A lysine near the N-terminus of the target, a Coat F domain-containing protein from Paenibacillaceae, offers a positive charge on a helix that goes on to display several acidic side chains. The binder facing it is an antibody Fv, with a heavy chain (HC) and a light chain (LC).

The target sequence is: MPITAKELEYIADSMSNEDLLIKQCTAAAASCTNPQIQQVLLHQSQVHMQHYQALLNCLQQHQAIAPTQPQS

The starting antibody is: VH: QVQLVQSGAEVKKPGSSVKVSCKASGYPFNFLNISWVRQAPGQGLEYLGIIVLIPNYKNYNEKFKGRVTITADKSTSTAYMELSSLRSEDTAVYYCARRLADSGDDGEGSPVWGQGTMVTVSS VL: DVVMTQSPLSLPVTLGQPASISCRSSQSLVDSDGDNLLYWFQQRPGQSPRRLIYEASNRDSGVPDRFSGSGSGTDFTLKISRVEAEDVGVYYCMQAIQVPVTFGQGTKLEIK

Predicted complex (target, then binder):
Amino acid sequence: MPITAKELEYIADSMSNEDLLIKQCTAAAASCTNPQIQQVLLHQSQVHMQHYQALLNCLQQHQAIAPTQPQS
Amino acid sequence: QVQLVQSGAEVKKPGSSVKVSCKASGYPFNFLNISWVRQAPGQGLEYLGIIVLIPNYKNYNEKFKGRVTITADKSTSTAYMELSSLRSEDTAVYYCARRLADSGDDGEGSPVWGQGTMVTVSS
Amino acid sequence: DVVMTQSPLSLPVTLGQPASISCRSSQSLVDSDGDNLLYWFQQRPGQSPRRLIYEASNRDSGVPDRFSGSGSGTDFTLKISRVEAEDVGVYYCMQAIQVPVTFGQGTKLEIK
């Protein structure tokens, strides 16, 4: 099933936001000294990574109708 | 405030290539989801394609597939469009734009356009 | 590709009078959520395009309420209730039901 141009832009923005949140949570956890807060931050990073992967899977599964893209 | 600033005007000969840059700045998120649209003099708008930097997804208008290459550099927040094998009918203003089809509901506001880059192809 | 057809292509209007621009698509623009993926852009002389309407009938922020969009499926209309001098320019419809997006030919609005 082909994605719409609206869906493509939504997926693109969502993946960019998730990537940013993964990096921010990971960086905050690395500088945190409170173990409970650190664990929450690491857990949040994992949640965002799962969201990122789900969005990537969606984009890849619908790529069969989209024009082929070089990886160069 | 998100801004897209494009490279300057270019004059090219038929058969050569042109590479137009589009630098994004002033945005609260890190994303390079840039569409490219052109407008020949006195003509309408024509979509060339899009790049989504993460995960480096690209989609080209079939009309230009094989002649257009869209790339991006995350470290400089800059997208590029290169059009090869130029013809006189490629003379146009080339725009980069962001969020053409997005909903206005999410607080991000309207689409943002670059100022345009005039590319003139003449022998 | 979805073909977008606008009419009229040239629209001279007296200041203060209404204007209406039609856009027809070669196929339905209704997505799986029931939204009409039709967008209106304005390009003033010498400027980059600016979006006025998203998803057929929703005004973008900062767009005057004299602009309104309507229609569904394959037939859409942009209306300006009272044309002002700043409305001079070319108006385009755009579809986002397919990639690539496509635009109508444009309607040049002029004050006569």

All structures here are computed, so read every effect on binding as a prediction rather than a measurement. Numbering runs sequentially along each chain, not by an antibody scheme, and residues without an HC or LC label belong to the target.

That lysine, K6, starts out in salt bridges with LC D35 and LC E55. CDR-H3 meets the acidic E9 and D13, while CDR-H2 covers a hydrophobic patch that includes L8, A12, M15 and L59. Each mutant is built on and compared with the reference, the best design so far.

When HC F31H is modeled, the complex is about as stable as before. In CDR-H1, histidine keeps phenylalanine's contact with S16 and adds a hydrogen bond to D19, perhaps only repaying the cost of taking polar groups out of water. The reference stays.

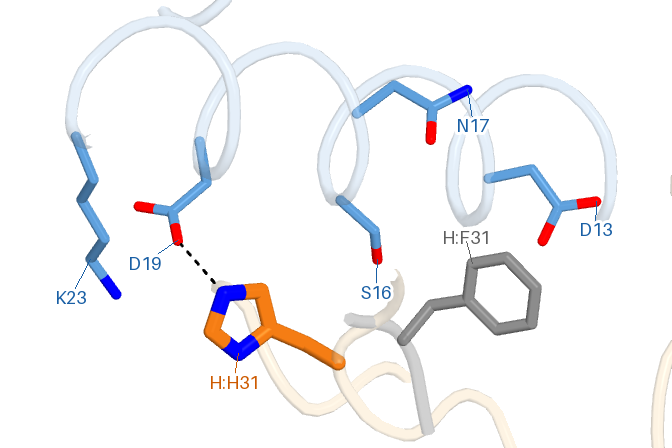
HC F31H is shown with the old side chain in gray, the new one in orange, and target residues including S16 and D19 in blue. Dashes in these pictures mark polar contacts in a single prediction; the description keeps to bonds found in a majority of the models.

One would expect HC I50L + HC V52L + LC E55D to bind about as tightly as the reference, and it is not kept. HC L50 still touches L8, HC L52 reaches L8 as well as A12, and the shorter LC D55 still pairs with K6. These conservative swaps leave the chemistry much as it was.

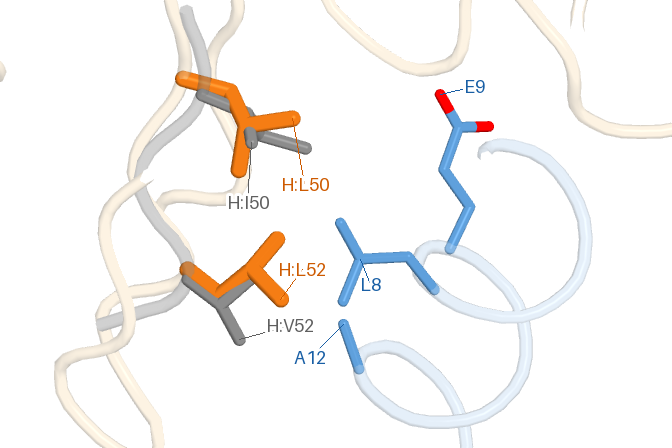
HC I50L + HC V52L appears beside L8, E9 and A12.

Under LC L37F, predicted binding is worse. The CDR-L1 leucine rests against T4 and K6, where a rigid aromatic ring may not fit. The mutant cannot be placed reliably on the target, so crowding remains a guess. Leucine stays.

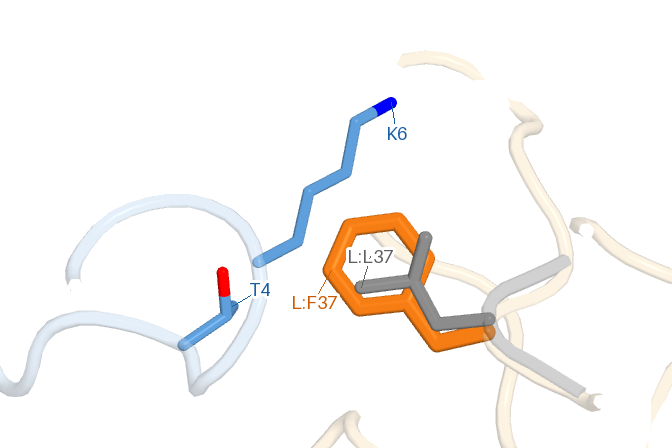
LC L37F is laid onto the earlier design's pose, next to T4 and K6.

The HC P55A form is predicted to grip the target more tightly, and becomes the reference. Proline in CDR-H2 touches M15, L56 and L59, whereas alanine keeps only M15. Its neighbors gain, however: HC V52 reaches L8, and HC I54 reaches M15 and S16. Removing proline's ring may let the loop settle better, although HC N33 loses its contact with the side of A12 and its hydrogen bond to D13.

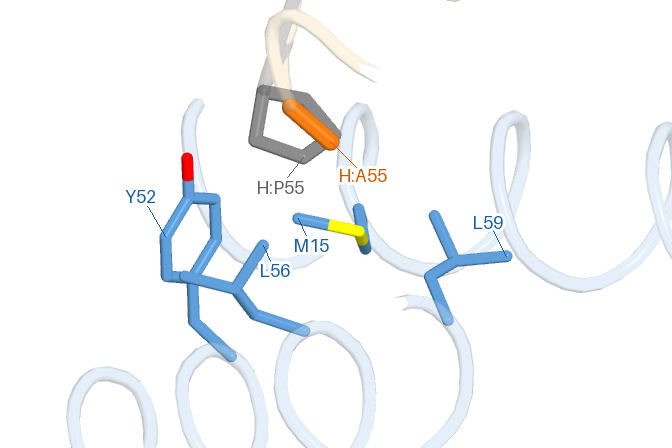
HC P55A is drawn with M15, Y52, L56 and L59.

Modeling HC F31H + HC I54V + HC K58M gives a more stable complex, and all three are carried forward. HC H31 hydrogen-bonds to D19 and touches L20. The smaller HC V54 stays against M15, S16 and D19 while its backbone gains a hydrogen bond to Y52. HC position 58 only grazes Q63 either way. The new bonds plausibly outweigh some lost packing on L8, but no single mutation can take the credit.

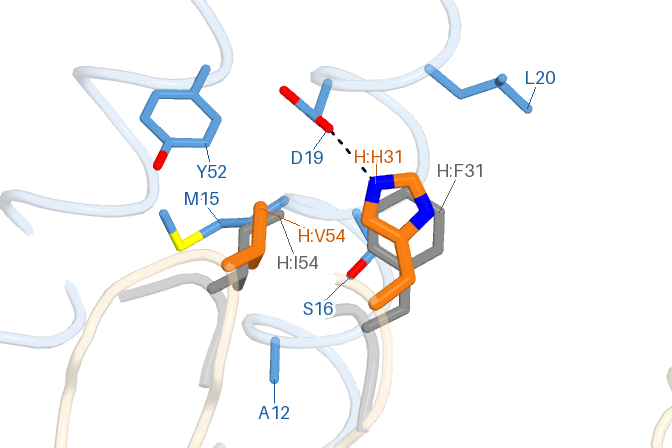
HC F31H + HC I54V is shown with M15, S16, D19, L20 and Y52.

HC H31R + HC L100T + HC S103D is expected to bind far more weakly, and is dropped. Arginine trades the D19 hydrogen bond for one to N17, and HC T100 loses the backbone bond to E9. HC D103 adds negative charge to a loop already facing acidic residues, without finding a partner. The whole pose shifts, making the causes hard to separate.

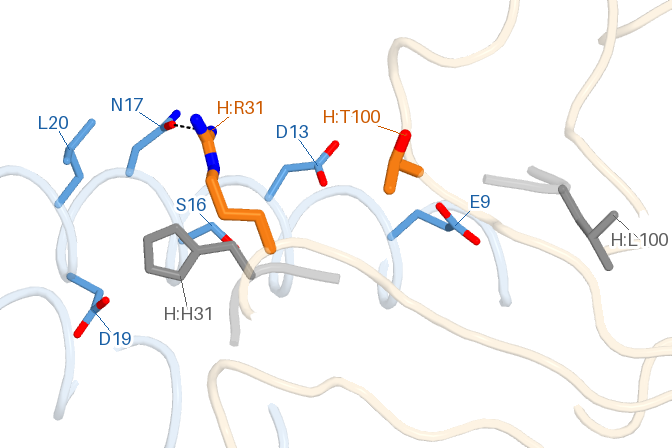
HC H31R + HC L100T appears with E9, D13, N17 and D19.

With HC L100H + HC D102R + LC E55D, computed binding is worse, so the reference holds. Arginine removes a negative charge close to E9 and D13, which looks attractive, and LC D55 keeps the K6 salt bridge. But the backbone bond from HC position 100 to E9 disappears, as does the bond from HC N33 to D13. Those losses may outweigh the relief from repulsion.

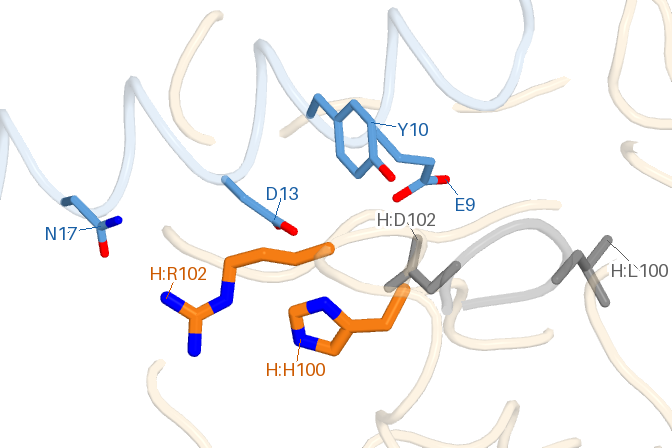
HC L100H + HC D102R is shown near E9 and D13, with the old binder laid onto the new pose.

The HC Y57R form grips about as tightly in the model, and is not adopted. The CDR-H2 tyrosine lies against L8, L59 and Q63 and hydrogen-bonds to Q63, while arginine merely brushes that area. The contacts do not explain why the loss costs so little.

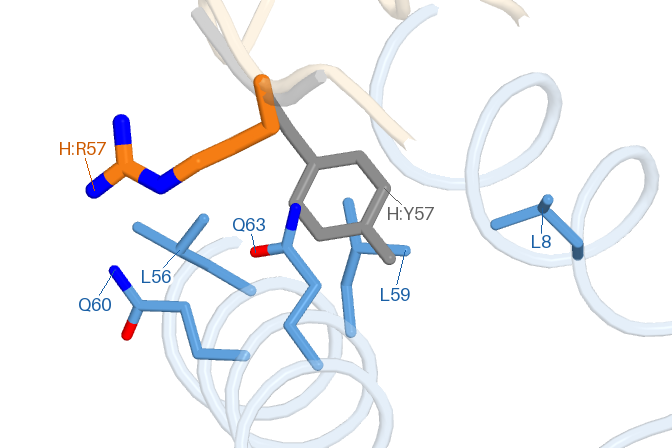
HC Y57R is drawn with L8, L56, L59, Q60 and Q63.

When HC N30T + HC D102N + LC L37Y is modeled, the complex is greatly destabilized, and the mutant is discarded. No dependable pose emerges. In the reference, HC N30 hardly reaches the target, HC D102 lies against E9, and LC L37 meets T4 and K6. An aromatic at LC position 37 is suspect given the phenylalanine result, though the other mutations may contribute.

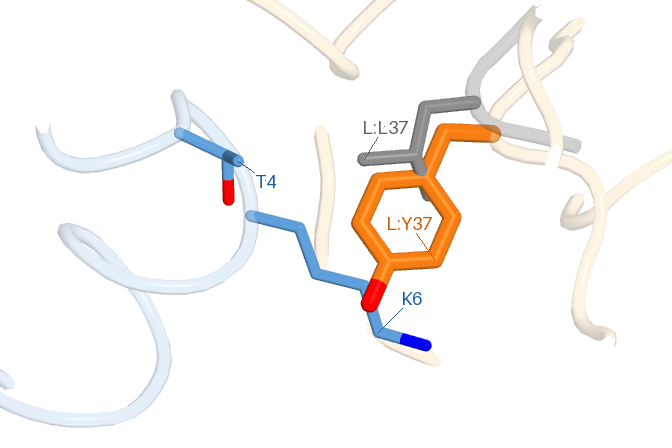
LC L37Y appears beside T4 and K6.

One would expect HC Y57H + LC S32G + LC L37W to bind far more weakly, so the reference is unchanged. It replaces the tyrosine on L8, L59 and Q63, a serine skimming E7, and the leucine on T4 and K6. The new contacts are too uncertain to read, but the result again fits limited room at LC position 37.

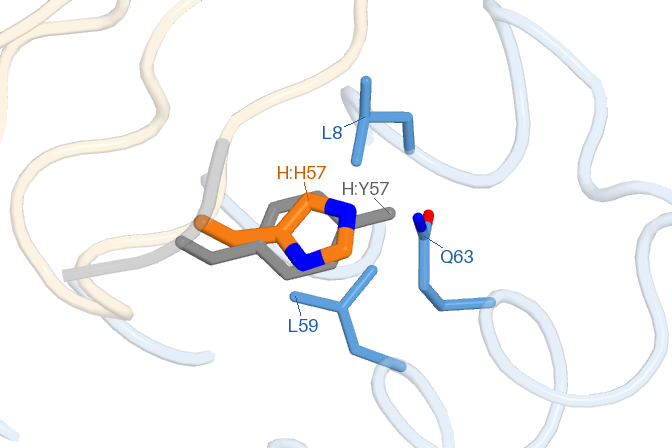
HC Y57H is shown with L8, L59 and Q63.

Under HC Y57F, predicted binding is essentially unaffected, and tyrosine stays. Phenylalanine still covers L59 and Q63 but gives up the L8 contact and the Q63 hydrogen bond, suggesting that the hydroxyl adds little.

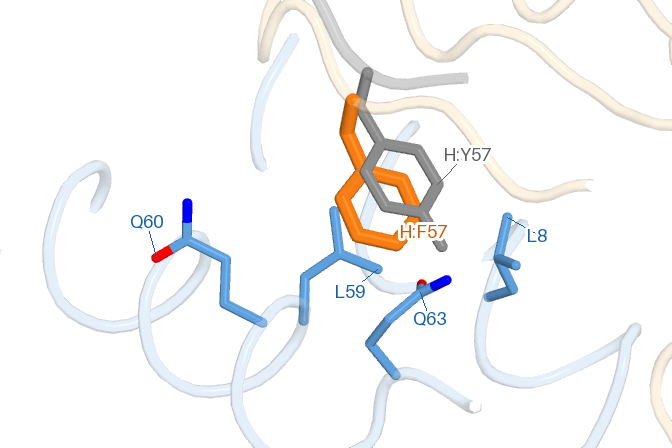
HC Y57F is drawn beside L8, L59, Q60 and Q63.

The LC P100S form is predicted to hold the target more tightly, and takes over as the reference. Neither residue at this CDR-L3 position makes lasting contact with the target, so the effect is probably indirect, perhaps through a more flexible loop. HC I50 and HC V52 regain L8, and HC N33 switches its hydrogen bond from D13 to E9, while HC A101 loses its backbone bond to E9.

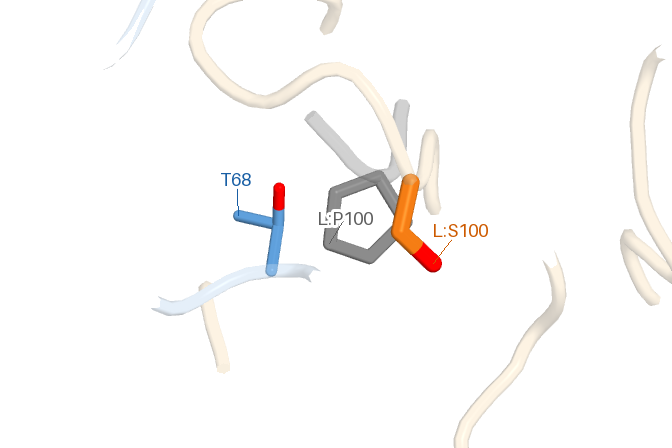
LC P100S is shown with T68.

Modeling HC V52N + HC R99Y + HC L100Y leaves the complex much less stable and the pose shifted, so it is set aside. Polar asparagine gives up valine's hydrophobic contacts with L8 and A12. HC Y99 touches D13 but cannot replace arginine's salt bridge, and HC position 100 only skims E9 either way. Both the lost packing and the lost charge pair could matter.

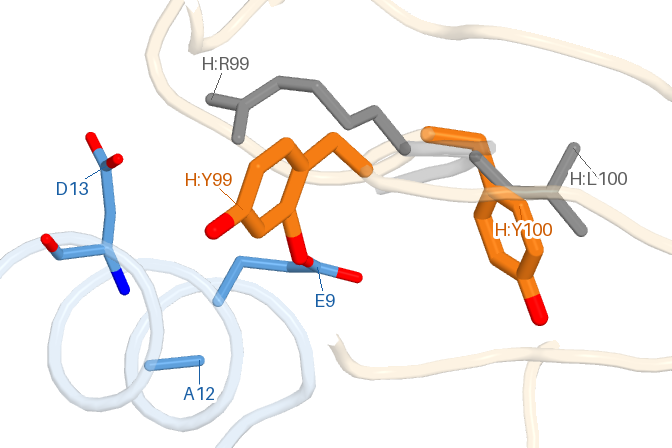
HC R99Y + HC L100Y appears with E9, A12 and D13.

HC Y57V + HC R99N + LC S100L is expected to bind more weakly, and is not kept. Valine retains only L59, asparagine loses the D13 salt bridge, and LC position 100 still has no steady partner. Since HC position 57 tolerates other swaps, the salt bridge is a reasonable suspect, but so is the loss of LC S100.

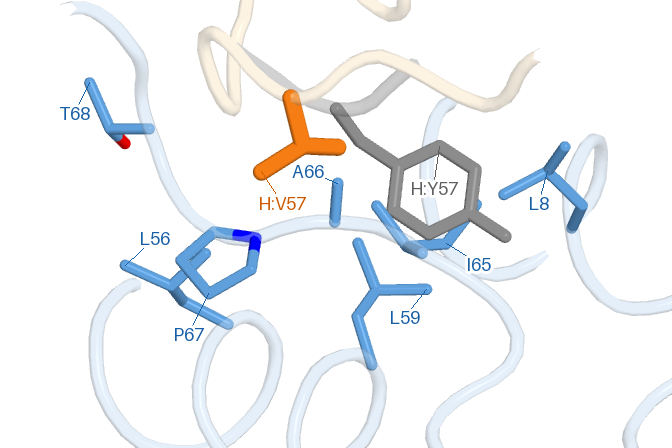
HC Y57V is drawn with L8, L56 and L59.

With HC H31F + HC N33A + HC M58K, computed binding is worse, and the reference stands. Phenylalanine spreads over S16, D19 and L20 but cannot hydrogen-bond to D19, alanine loses the bond to E9, and lysine gives up a glancing touch on Q63. Together, the polar contacts may be worth more than the added packing.

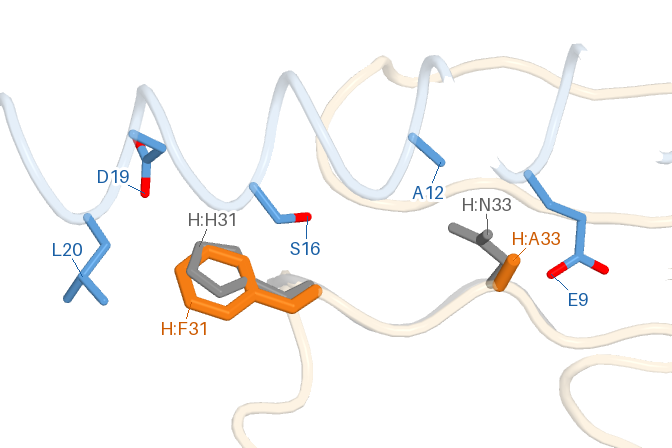
HC H31F + HC N33A is shown with E9, S16, D19 and L20.

The LC D33Y form is predicted to grip about as tightly, and is not carried forward. The CDR-L1 aspartate has no consistent partner, while tyrosine leans on E7, apparently too peripheral a contact to matter.

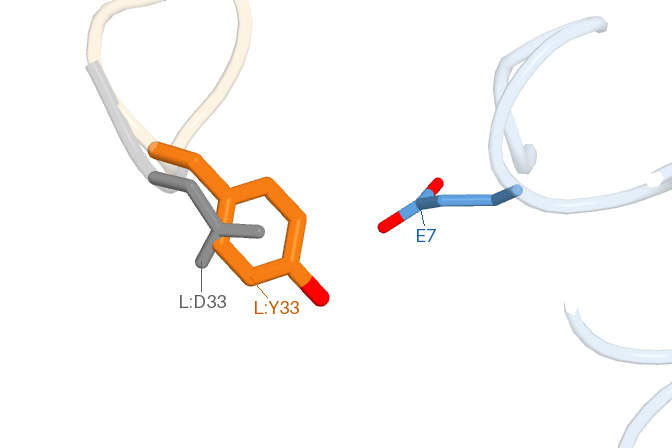
LC D33Y appears beside E7.

The best design overall carries HC F31H + HC I54V + HC P55A + HC K58M + LC P100S. It is predicted to bind far better than the starting antibody, with moderate confidence in the modeled interface.

Its sequence is: VH: QVQLVQSGAEVKKPGSSVKVSCKASGYPFNHLNISWVRQAPGQGLEYLGIIVLVANYMNYNEKFKGRVTITADKSTSTAYMELSSLRSEDTAVYYCARRLADSGDDGEGSPVWGQGTMVTVSS VL: DVVMTQSPLSLPVTLGQPASISCRSSQSLVDSDGDNLLYWFQQRPGQSPRRLIYEASNRDSGVPDRFSGSGSGTDFTLKISRVEAEDVGVYYCMQAIQVSVTFGQGTKLEIK

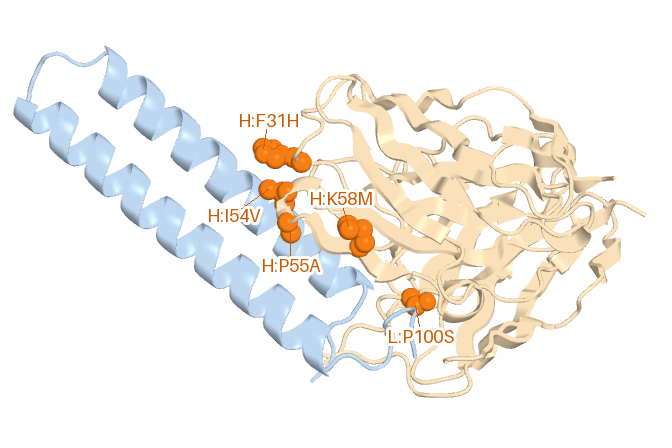
The final complex shows the target in pale blue and the binder in pale orange, with side chains that differ from the start as orange spheres.

For this target, the predictions favor complementary charges: acidic side chains at LC 35 and LC 55 for K6, and arginine at HC 99 for D13. They favor hydrogen-bonding side chains at HC 31 and HC 33 for D19 and E9, and aliphatic ones at HC 50, HC 52 and HC 54 over L8, A12 and M15, though much of this evidence comes from combined mutations. The clearest predicted gains come from replacing proline with alanine at HC 55 and serine at LC 100, while HC 57 is fairly tolerant. The models argue for keeping leucine at LC 37 and avoiding aromatics there, and against combinations that strip E9, D13 or D19 of their polar partners.